Scientist: The binder, an antibody Fv, covers a surface of helix and neighbouring strands on a KTSC domain-containing protein from Algoriphagus.

The target sequence is MRKLIPITTEYIKPSRSIDILHLESSEGIEPFYIYNYEGLHFHYFDSLIRLIQFFEEGLEANRSFYSGQELDDFLNELSGRGLND

The starting antibody is VH: EVQLVESGGDLVKPGGSLKLSCAASGFDIDDYGMSWVRQTPDKRLEWVATISGYSGNTYYPDTVKGRFTISRDNAKNTLYLQMSSLKSEDTAMYYCTREEGILSKFPVGFKYWGQGTSVTVSS VL: NIMMTQSPSSLAVSAGEKVTMNCKSSQSLLDSEVKASRLAWYQQKPGQSPKLLIYWASLQRSGVPDRFTGSGSGTDFTLTISSVQTEDLAVYYCHQRVSYDNSTFGGGTKLEIK

Computed backbone of the complex, before any changes:
Amino acid sequence: MRKLIPITTEYIKPSRSIDILHLESSEGIEPFYIYNYEGLHFHYFDSLIRLIQFFEEGLEANRSFYSGQELDDFLNELSGRGLND
Amino acid sequence: EVQLVESGGDLVKPGGSLKLSCAASGFDIDDYGMSWVRQTPDKRLEWVATISGYSGNTYYPDTVKGRFTISRDNAKNTLYLQMSSLKSEDTAMYYCTREEGILSKFPVGFKYWGQGTSVTVSS
Amino acid sequence: NIMMTQSPSSLAVSAGEKVTMNCKSSQSLLDSEVKASRLAWYQQKPGQSPKLLIYWASLQRSGVPDRFTGSGSGTDFTLTISSVQTEDLAVYYCHQRVSYDNSTFGGGTKLEIK
Repeated sequence: MRKLIPITTEYIKPSRSIDILHLESSEGIEPFYIYNYEGLHFHYFDSLIRLIQFFEEGLEANRSFYSGQELDDFLNELSGRGLND
Repeated sequence: EVQLVESGGDLVKPGGSLKLSCAASGFDIDDYGMSWVRQTPDKRLEWVATISGYSGNTYYPDTVKGRFTISRDNAKNTLYLQMSSLKSEDTAMYYCTREEGILSKFPVGFKYWGQGTSVTVSS
Repeated sequence: NIMMTQSPSSLAVSAGEKVTMNCKSSQSLLDSEVKASRLAWYQQKPGQSPKLLIYWASLQRSGVPDRFTGSGSGTDFTLTISSVQTEDLAVYYCHQRVSYDNSTFGGGTKLEIK
């Protein structure tokens, strides 16, 4: 139901990347932004401004996940909450 | 701690050449966008060159394109500005600056500045 | 080229007074994804290098006093100092950086303290 849409991938040499993603659903739920740091660190932000402040000022993410399973559980919660009803 | 230290500013005659250096510490210069910004005697600020982080792409305004070359030596962690065909209007304090390279799509401006090195182009 | 015009060129106020200075761009600086404008404000105290105060038009850099606020969007921007302190003596510059090859500064506003 919900779909992660890539906004950009920032490359950190030599073998690291940062993926900035946006949640999209057929019911038009926006904005939700996910930061992926080499598959192990996921951060949810309710805006790109909040994401920018996280990187530039060290402000906390709205929520952080330490595994793909935690992220999947969160995304399933969003779908089950009726953001689509 | 991030530090940027410029050097190589001098008095030169019109048509001359000069190479500026910027020694960086506290970070790797190829991880971030790096720029040169100059301040003319009337206190105006002008951007004059940028080199992107990993890719090393270079960018210049029309005022210096073809005369100035930005480069870096990653092993020495040093940024350079090679200036040629110098004109009196190139007289300025030259600053080395760093942008955030991690979010190159969402920059915050020139977050770190060195103390500057003075270039005077005069007969 | 995006022209940046600052006004006034200089002003003098007493400590404790509110100060407003303006910056106008010749083109919109609004980023539709971020929903904010690509505009920064710098402070340059006498004998010092410029210091970044505000980015994305209204975001205050960590460590900048709360009395400094940025506002505006699109082409018209304002830096406000709610209660000027003697250490705020400086020239203030606005700056657009739409991309690595597109960057312009305003001409500056000099703030003097009576």

Colleague: Numbering runs sequentially along each chain. Residues marked heavy or light are the antibody's; the rest are the target's. The structures and changes in binding are all computed, not measured.

Scientist: Does heavy Tyr54Gly + heavy Lys105Leu + light Gln60Arg reduce predicted affinity?

Colleague: Yes, greatly. In the parent sequence, heavy Lys105 in CDR-H3 rests against target Ile7 and Thr8, while the other mutated residues make little contact. The candidate has no reliable pose, so the cause is unclear.

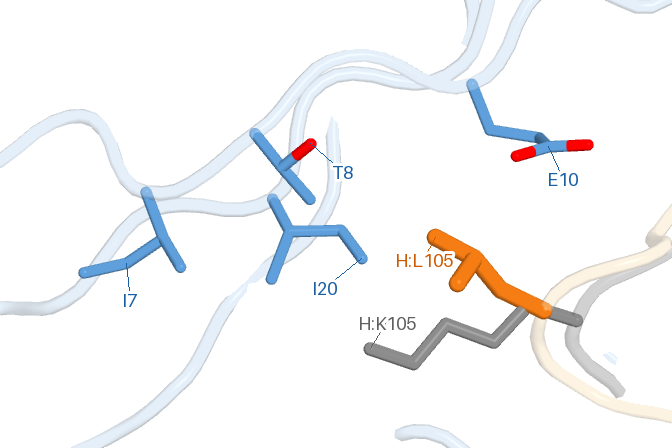
Heavy Lys105Leu near target Ile7, Thr8 and Glu10, with the old side chain gray, the new orange and target residues blue. Here and below, any dashes link polar atoms that lie close in one sampled model; some don't hold up in repeat predictions, and the text doesn't count them.

Scientist: Does predicted binding survive heavy Phe106Tyr intact?

Colleague: Yes, about unchanged. Either ring in CDR-H3 lies against target Leu48 and Ile52. The hydroxyl seems to add nothing on this hydrophobic surface, and the parent sequence stays.

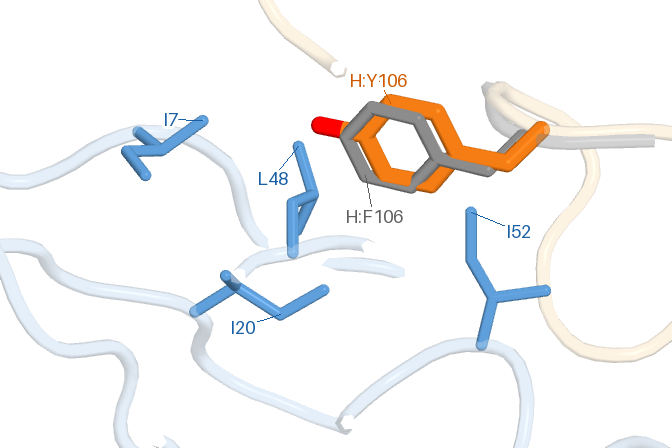
Heavy Phe106Tyr near target Leu48 and Ile52.

Scientist: Is the heavy Asp31Thr candidate expected to bind more tightly or more loosely?

Colleague: Neither. In CDR-H1, the aspartate only grazes target Lys13, and threonine grazes Ile12 and Lys13. Such marginal contact may explain the tie, and the mutation is not kept.

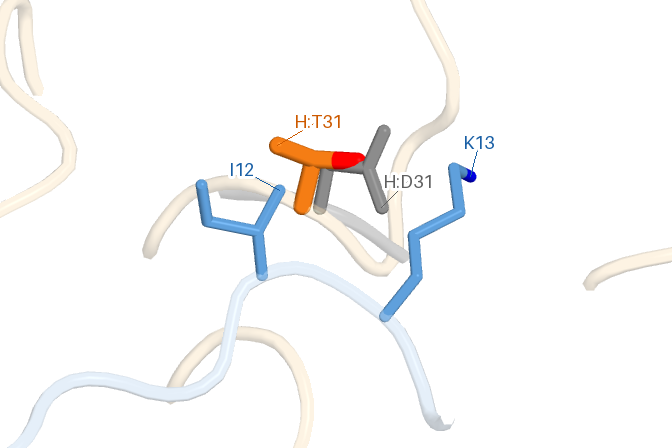
Heavy Asp31Thr near target Ile12 and Lys13.

Scientist: Does heavy Glu100Gln + heavy Ile102Val + light Arg61Pro leave predicted binding intact?

Colleague: Yes, essentially untouched, so nothing carries forward. In CDR-H3, glutamine removes a negative charge beside target Glu56 and hydrogen-bonds to Glu57. However, the shorter valine loses its packing against Phe55, and heavy Lys111 loses its salt bridge to Glu56. Gains and losses may cancel. Light position 61 stays peripheral.

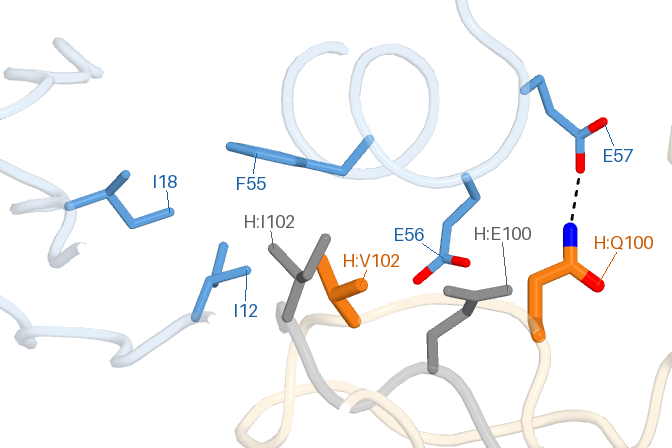
Heavy Glu100Gln + heavy Ile102Val near target Phe55, Glu56 and Glu57.

Scientist: If we swap in heavy Glu100Phe + light Trp56Phe, does the modelled hold change?

Colleague: Yes, it holds better, and this becomes the parent sequence. Heavy Phe100 replaces the acid beside target Glu56 with a ring contacting Ile52 and Glu56, and heavy Arg98 gains a salt bridge to Glu56. Light Phe56, in CDR-L2, reaches Ile49 as well as Ile52. Less repulsion and new hydrophobic contact plausibly help, though neither mutation can be credited alone.

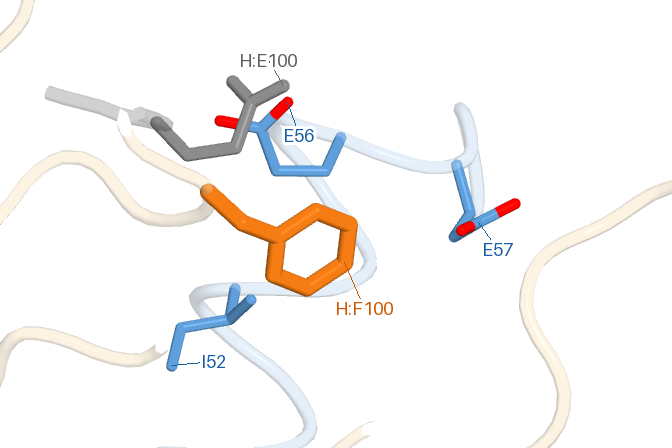
Heavy Glu100Phe near target Ile52, Glu56 and Glu57, with the old binder laid onto the new pose.

Scientist: Does heavy Asp31Thr + heavy Phe106Tyr + light Val34Ile enhance predicted affinity?

Colleague: No, it diminishes it. Heavy Asp31 now has a salt bridge to target Lys13, which threonine gives up, and heavy Arg98 loses its bridge to Glu56. Those losses may outweigh heavy Tyr106 reaching Ile52. Light Ile34 contacts Leu48 and Ile49, just as valine does.

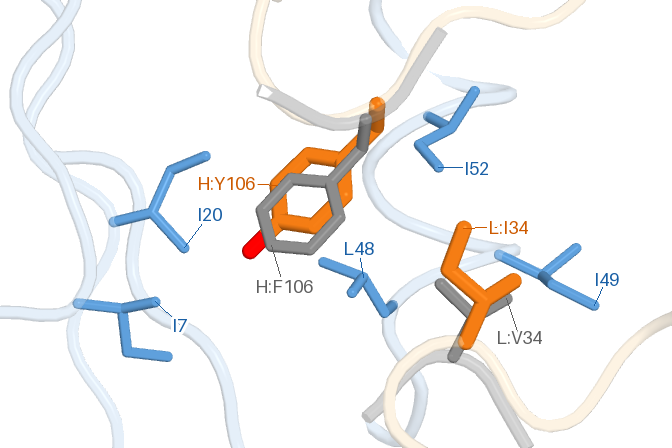
Heavy Phe106Tyr + light Val34Ile near target Leu48, Ile49 and Ile52.

Scientist: Does heavy Leu103Arg + heavy Ser104Arg + light Leu59Phe lower computed affinity?

Colleague: Yes, sharply. Heavy Leu103 in CDR-H3 nestles against target Glu10, Ile18 and Leu51, whereas arginine shifts to Ile12. Heavy Ser104's hydrogen bonds to Glu10 vanish, and its replacement finds no stable partner. Light position 59 still contacts Ile49. Long, charged side chains probably fit this part of the loop poorly.

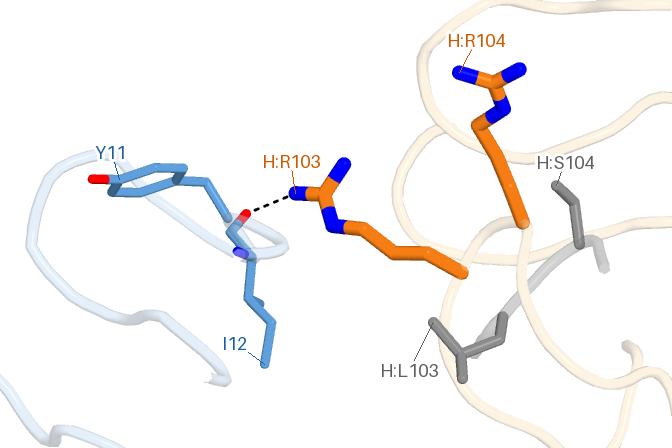
Heavy Leu103Arg + heavy Ser104Arg near target Tyr11 and Ile12, with the old binder laid onto the new pose.

Scientist: Does modelled binding survive light Ala36Leu?

Colleague: Yes, and it improves, so the parent sequence gains this mutation. Alanine in CDR-L1 hardly reaches target Ile49, while leucine packs against it, and light Phe56 picks up Leu48. The longer side chain likely buries more of the hydrophobic helix face.

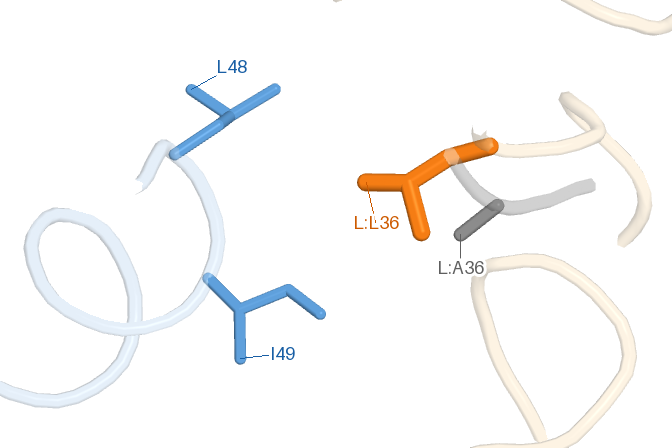
Light Ala36Leu near target Leu48 and Ile49.

Scientist: And light Leu36Ile: tighter or looser in the predictions?

Colleague: Looser, so leucine stays. Isoleucine also contacts target Ile49, but heavy Ile102 loses Ile18 and heavy Leu103 loses Tyr33. Branching nearer the backbone may shift the fit, though the local contacts don't explain the drop.

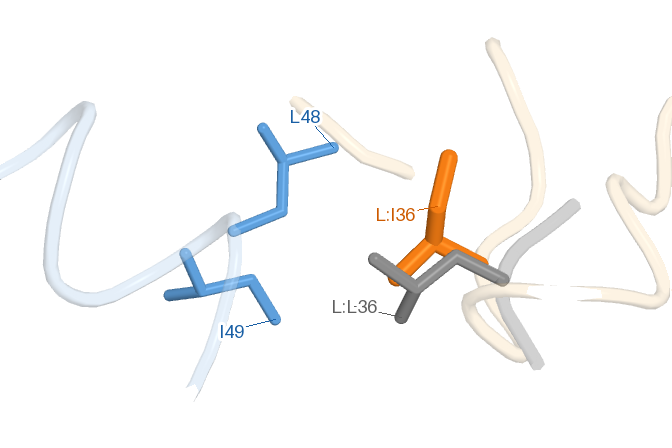
Light Leu36Ile near target Leu48 and Ile49.

Scientist: Does light Tyr55Lys + light Ser62Lys leave computed binding intact?

Colleague: No, it impairs it. Framework light Tyr55 skims target Gln53 and Glu57, and light Ser62 in CDR-L2 sits against Glu57. Both lysines merely brush Glu57, forming no salt bridge, and heavy Lys111 loses its hydrogen bond to the Glu56 backbone. Nearby opposite charge is apparently not enough.

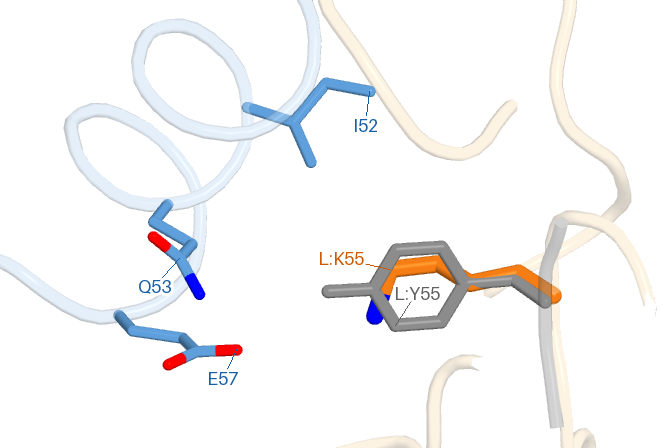
Light Tyr55Lys near target Gln53 and Glu57.

Scientist: With heavy Tyr54Gly alone, does the predicted hold differ?

Colleague: Yes, it loses much of its hold. In the current parent sequence, this CDR-H2 ring lies along target Tyr11, Ile12, Lys13 and Pro14. Glycine scarcely reaches Ile12, and heavy Asp30's salt bridge to Lys13 disappears. The ring appears to anchor this edge.

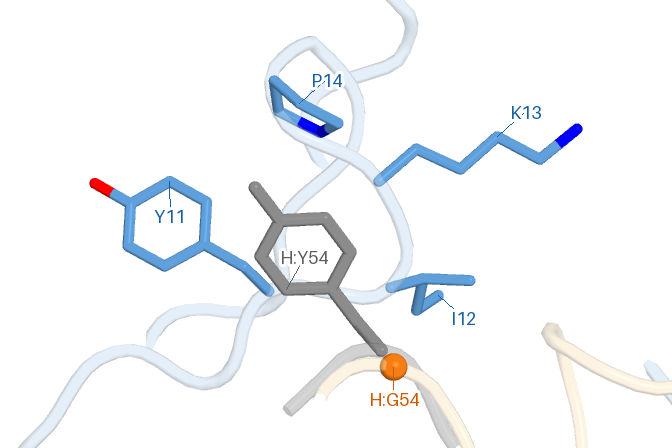
Heavy Tyr54Gly near target Tyr11, Ile12, Lys13 and Pro14.

Scientist: Does heavy Asp31Thr + heavy Lys105Arg + light Glu33Leu show enhanced affinity in the model?

Colleague: Yes, and all three enter the parent sequence. Light Leu33 in CDR-L1 trades a hydrogen bond to target His22 for wider packing across His22, Ile29 and Pro31, a largely nonpolar patch. Heavy Thr31 hydrogen-bonds to Lys13 in place of a salt bridge. Heavy Arg105 keeps the backbone hydrogen bond to Glu10 and the Ile20 contact. This candidate cannot separate their contributions.

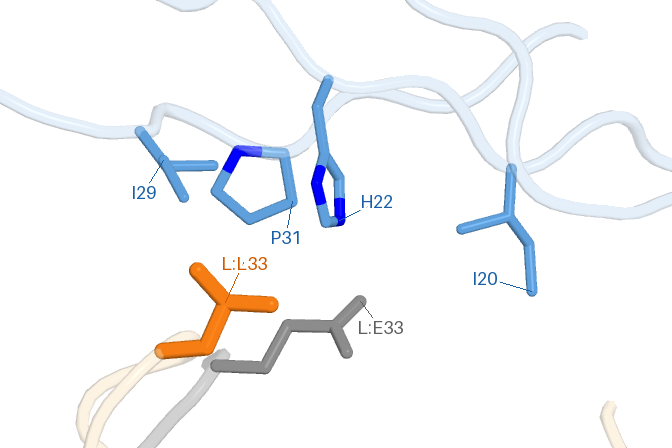
Light Glu33Leu near target His22, Ile29 and Pro31.

Scientist: Does the reversal, heavy Thr31Asp, reduce expected affinity?

Colleague: Yes, greatly, although a salt bridge to target Lys13 replaces the hydrogen bond. The contacts don't explain that. Threonine stays, but since the same exchange is neutral in the starting antibody, its value seems to depend on the surrounding sequence.

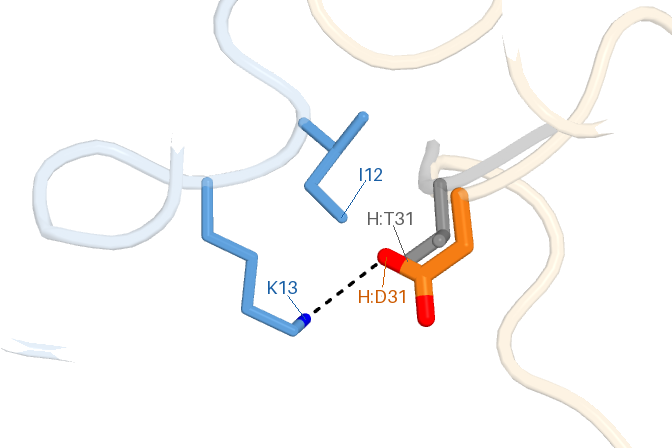
Heavy Thr31Asp near target Ile12 and Lys13.

Scientist: Does predicted binding survive heavy Tyr54Lys + heavy Arg105Ile + light Ser62Tyr?

Colleague: No, it weakens severely, with no dependable pose. The candidate replaces the ring along target Tyr11 to Pro14 and the arginine against Ile20; light Ser62 has little contact to lose. Losing the ring is a plausible cause, given the glycine result.

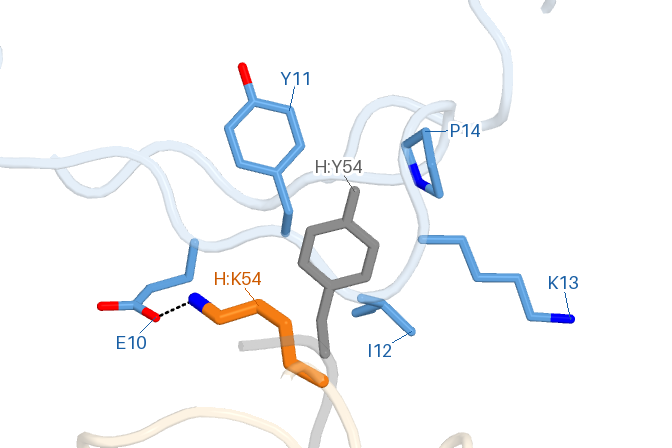
Heavy Tyr54Lys near target Glu10 through Pro14.

Scientist: Is heavy Tyr54Phe + light Val34Ser + light Leu36Lys predicted to bind more tightly or more loosely?

Colleague: Far more loosely. Heavy Phe54 retains the tyrosine's contacts, and light Ser34 gains target Ile49. Light Lys36 keeps Ile49 but loses Leu48, while heavy Leu103 and heavy Arg105 both lose Ile20. Charge against the hydrophobic helix is a reasonable suspect, though not isolated.

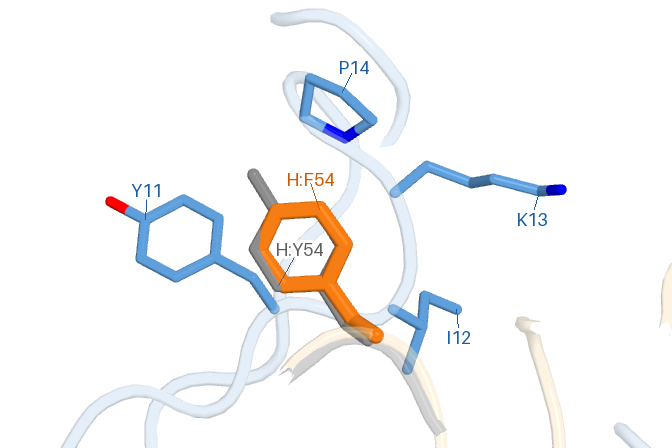
Heavy Tyr54Phe near target Tyr11, Ile12, Lys13 and Pro14.

Scientist: Does heavy Tyr32Asn + heavy Leu103Phe + light Tyr55Phe leave modelled binding intact?

Colleague: No, it is badly impaired, and no trustworthy pose emerges. Both tyrosines only skim the target, but heavy Leu103 sits among Glu10, Ile18, Ile20, Tyr33 and Leu51. A rigid ring may be too bulky there, although the other mutations could contribute.

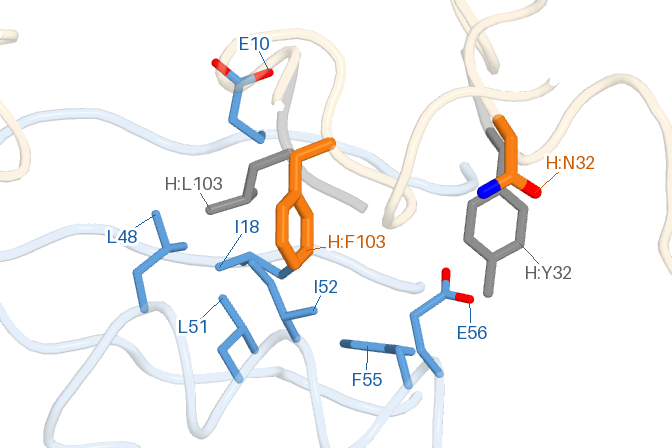
Heavy Leu103Phe + heavy Tyr32Asn near target Glu10, Ile18, Leu51, Phe55 and Glu56.

Scientist: Which design is best overall?

Colleague: The one with heavy Asp31Thr + heavy Glu100Phe + heavy Lys105Arg + light Glu33Leu + light Ala36Leu + light Trp56Phe. It has a confidently modelled interface and is predicted to bind far better than the start.

Its sequence is VH: EVQLVESGGDLVKPGGSLKLSCAASGFDIDTYGMSWVRQTPDKRLEWVATISGYSGNTYYPDTVKGRFTISRDNAKNTLYLQMSSLKSEDTAMYYCTREFGILSRFPVGFKYWGQGTSVTVSS VL: NIMMTQSPSSLAVSAGEKVTMNCKSSQSLLDSLVKLSRLAWYQQKPGQSPKLLIYFASLQRSGVPDRFTGSGSGTDFTLTISSVQTEDLAVYYCHQRVSYDNSTFGGGTKLEIK

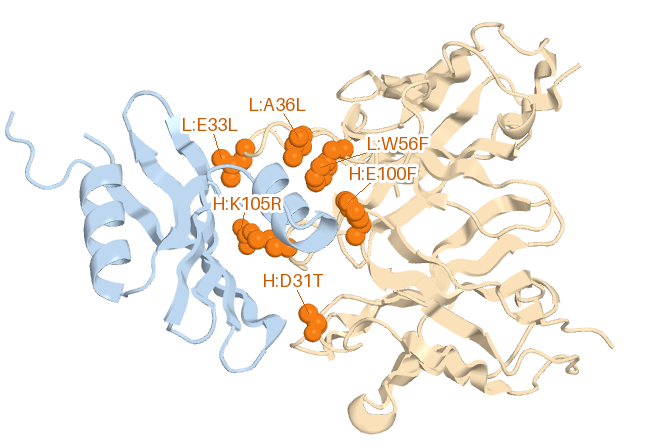
The final complex, with the target pale blue, the binder pale orange and side chains differing from the start as orange spheres.

Scientist: What does this target want from a binder?

Colleague: The predictions favor hydrophobic cover for target Leu48, Ile49 and Ile52, supplied by light Leu36, light Phe56, light Leu59, heavy Phe100 and heavy Phe106. They favor aliphatic heavy Ile102 and heavy Leu103 between helix and strands, light Leu33 against Ile29 and Pro31, and a ring at heavy position 54 along Tyr11 to Pro14.

Polar partners complete the modelled interface. Heavy Ser104 and the backbone of heavy Arg105 meet target Glu10, heavy Arg98 and heavy Lys111 meet Glu56, and heavy Asp28, heavy Asp30 and heavy Thr31 meet Lys13.

The predictions argue against glycine at heavy position 54, isoleucine at light position 36 and, in this final sequence, aspartate at heavy position 31. Less certainly, because those mutations come in groups, they disfavor an acid beside target Glu56, bulk at heavy positions 103 and 104, and charge against the hydrophobic helix face.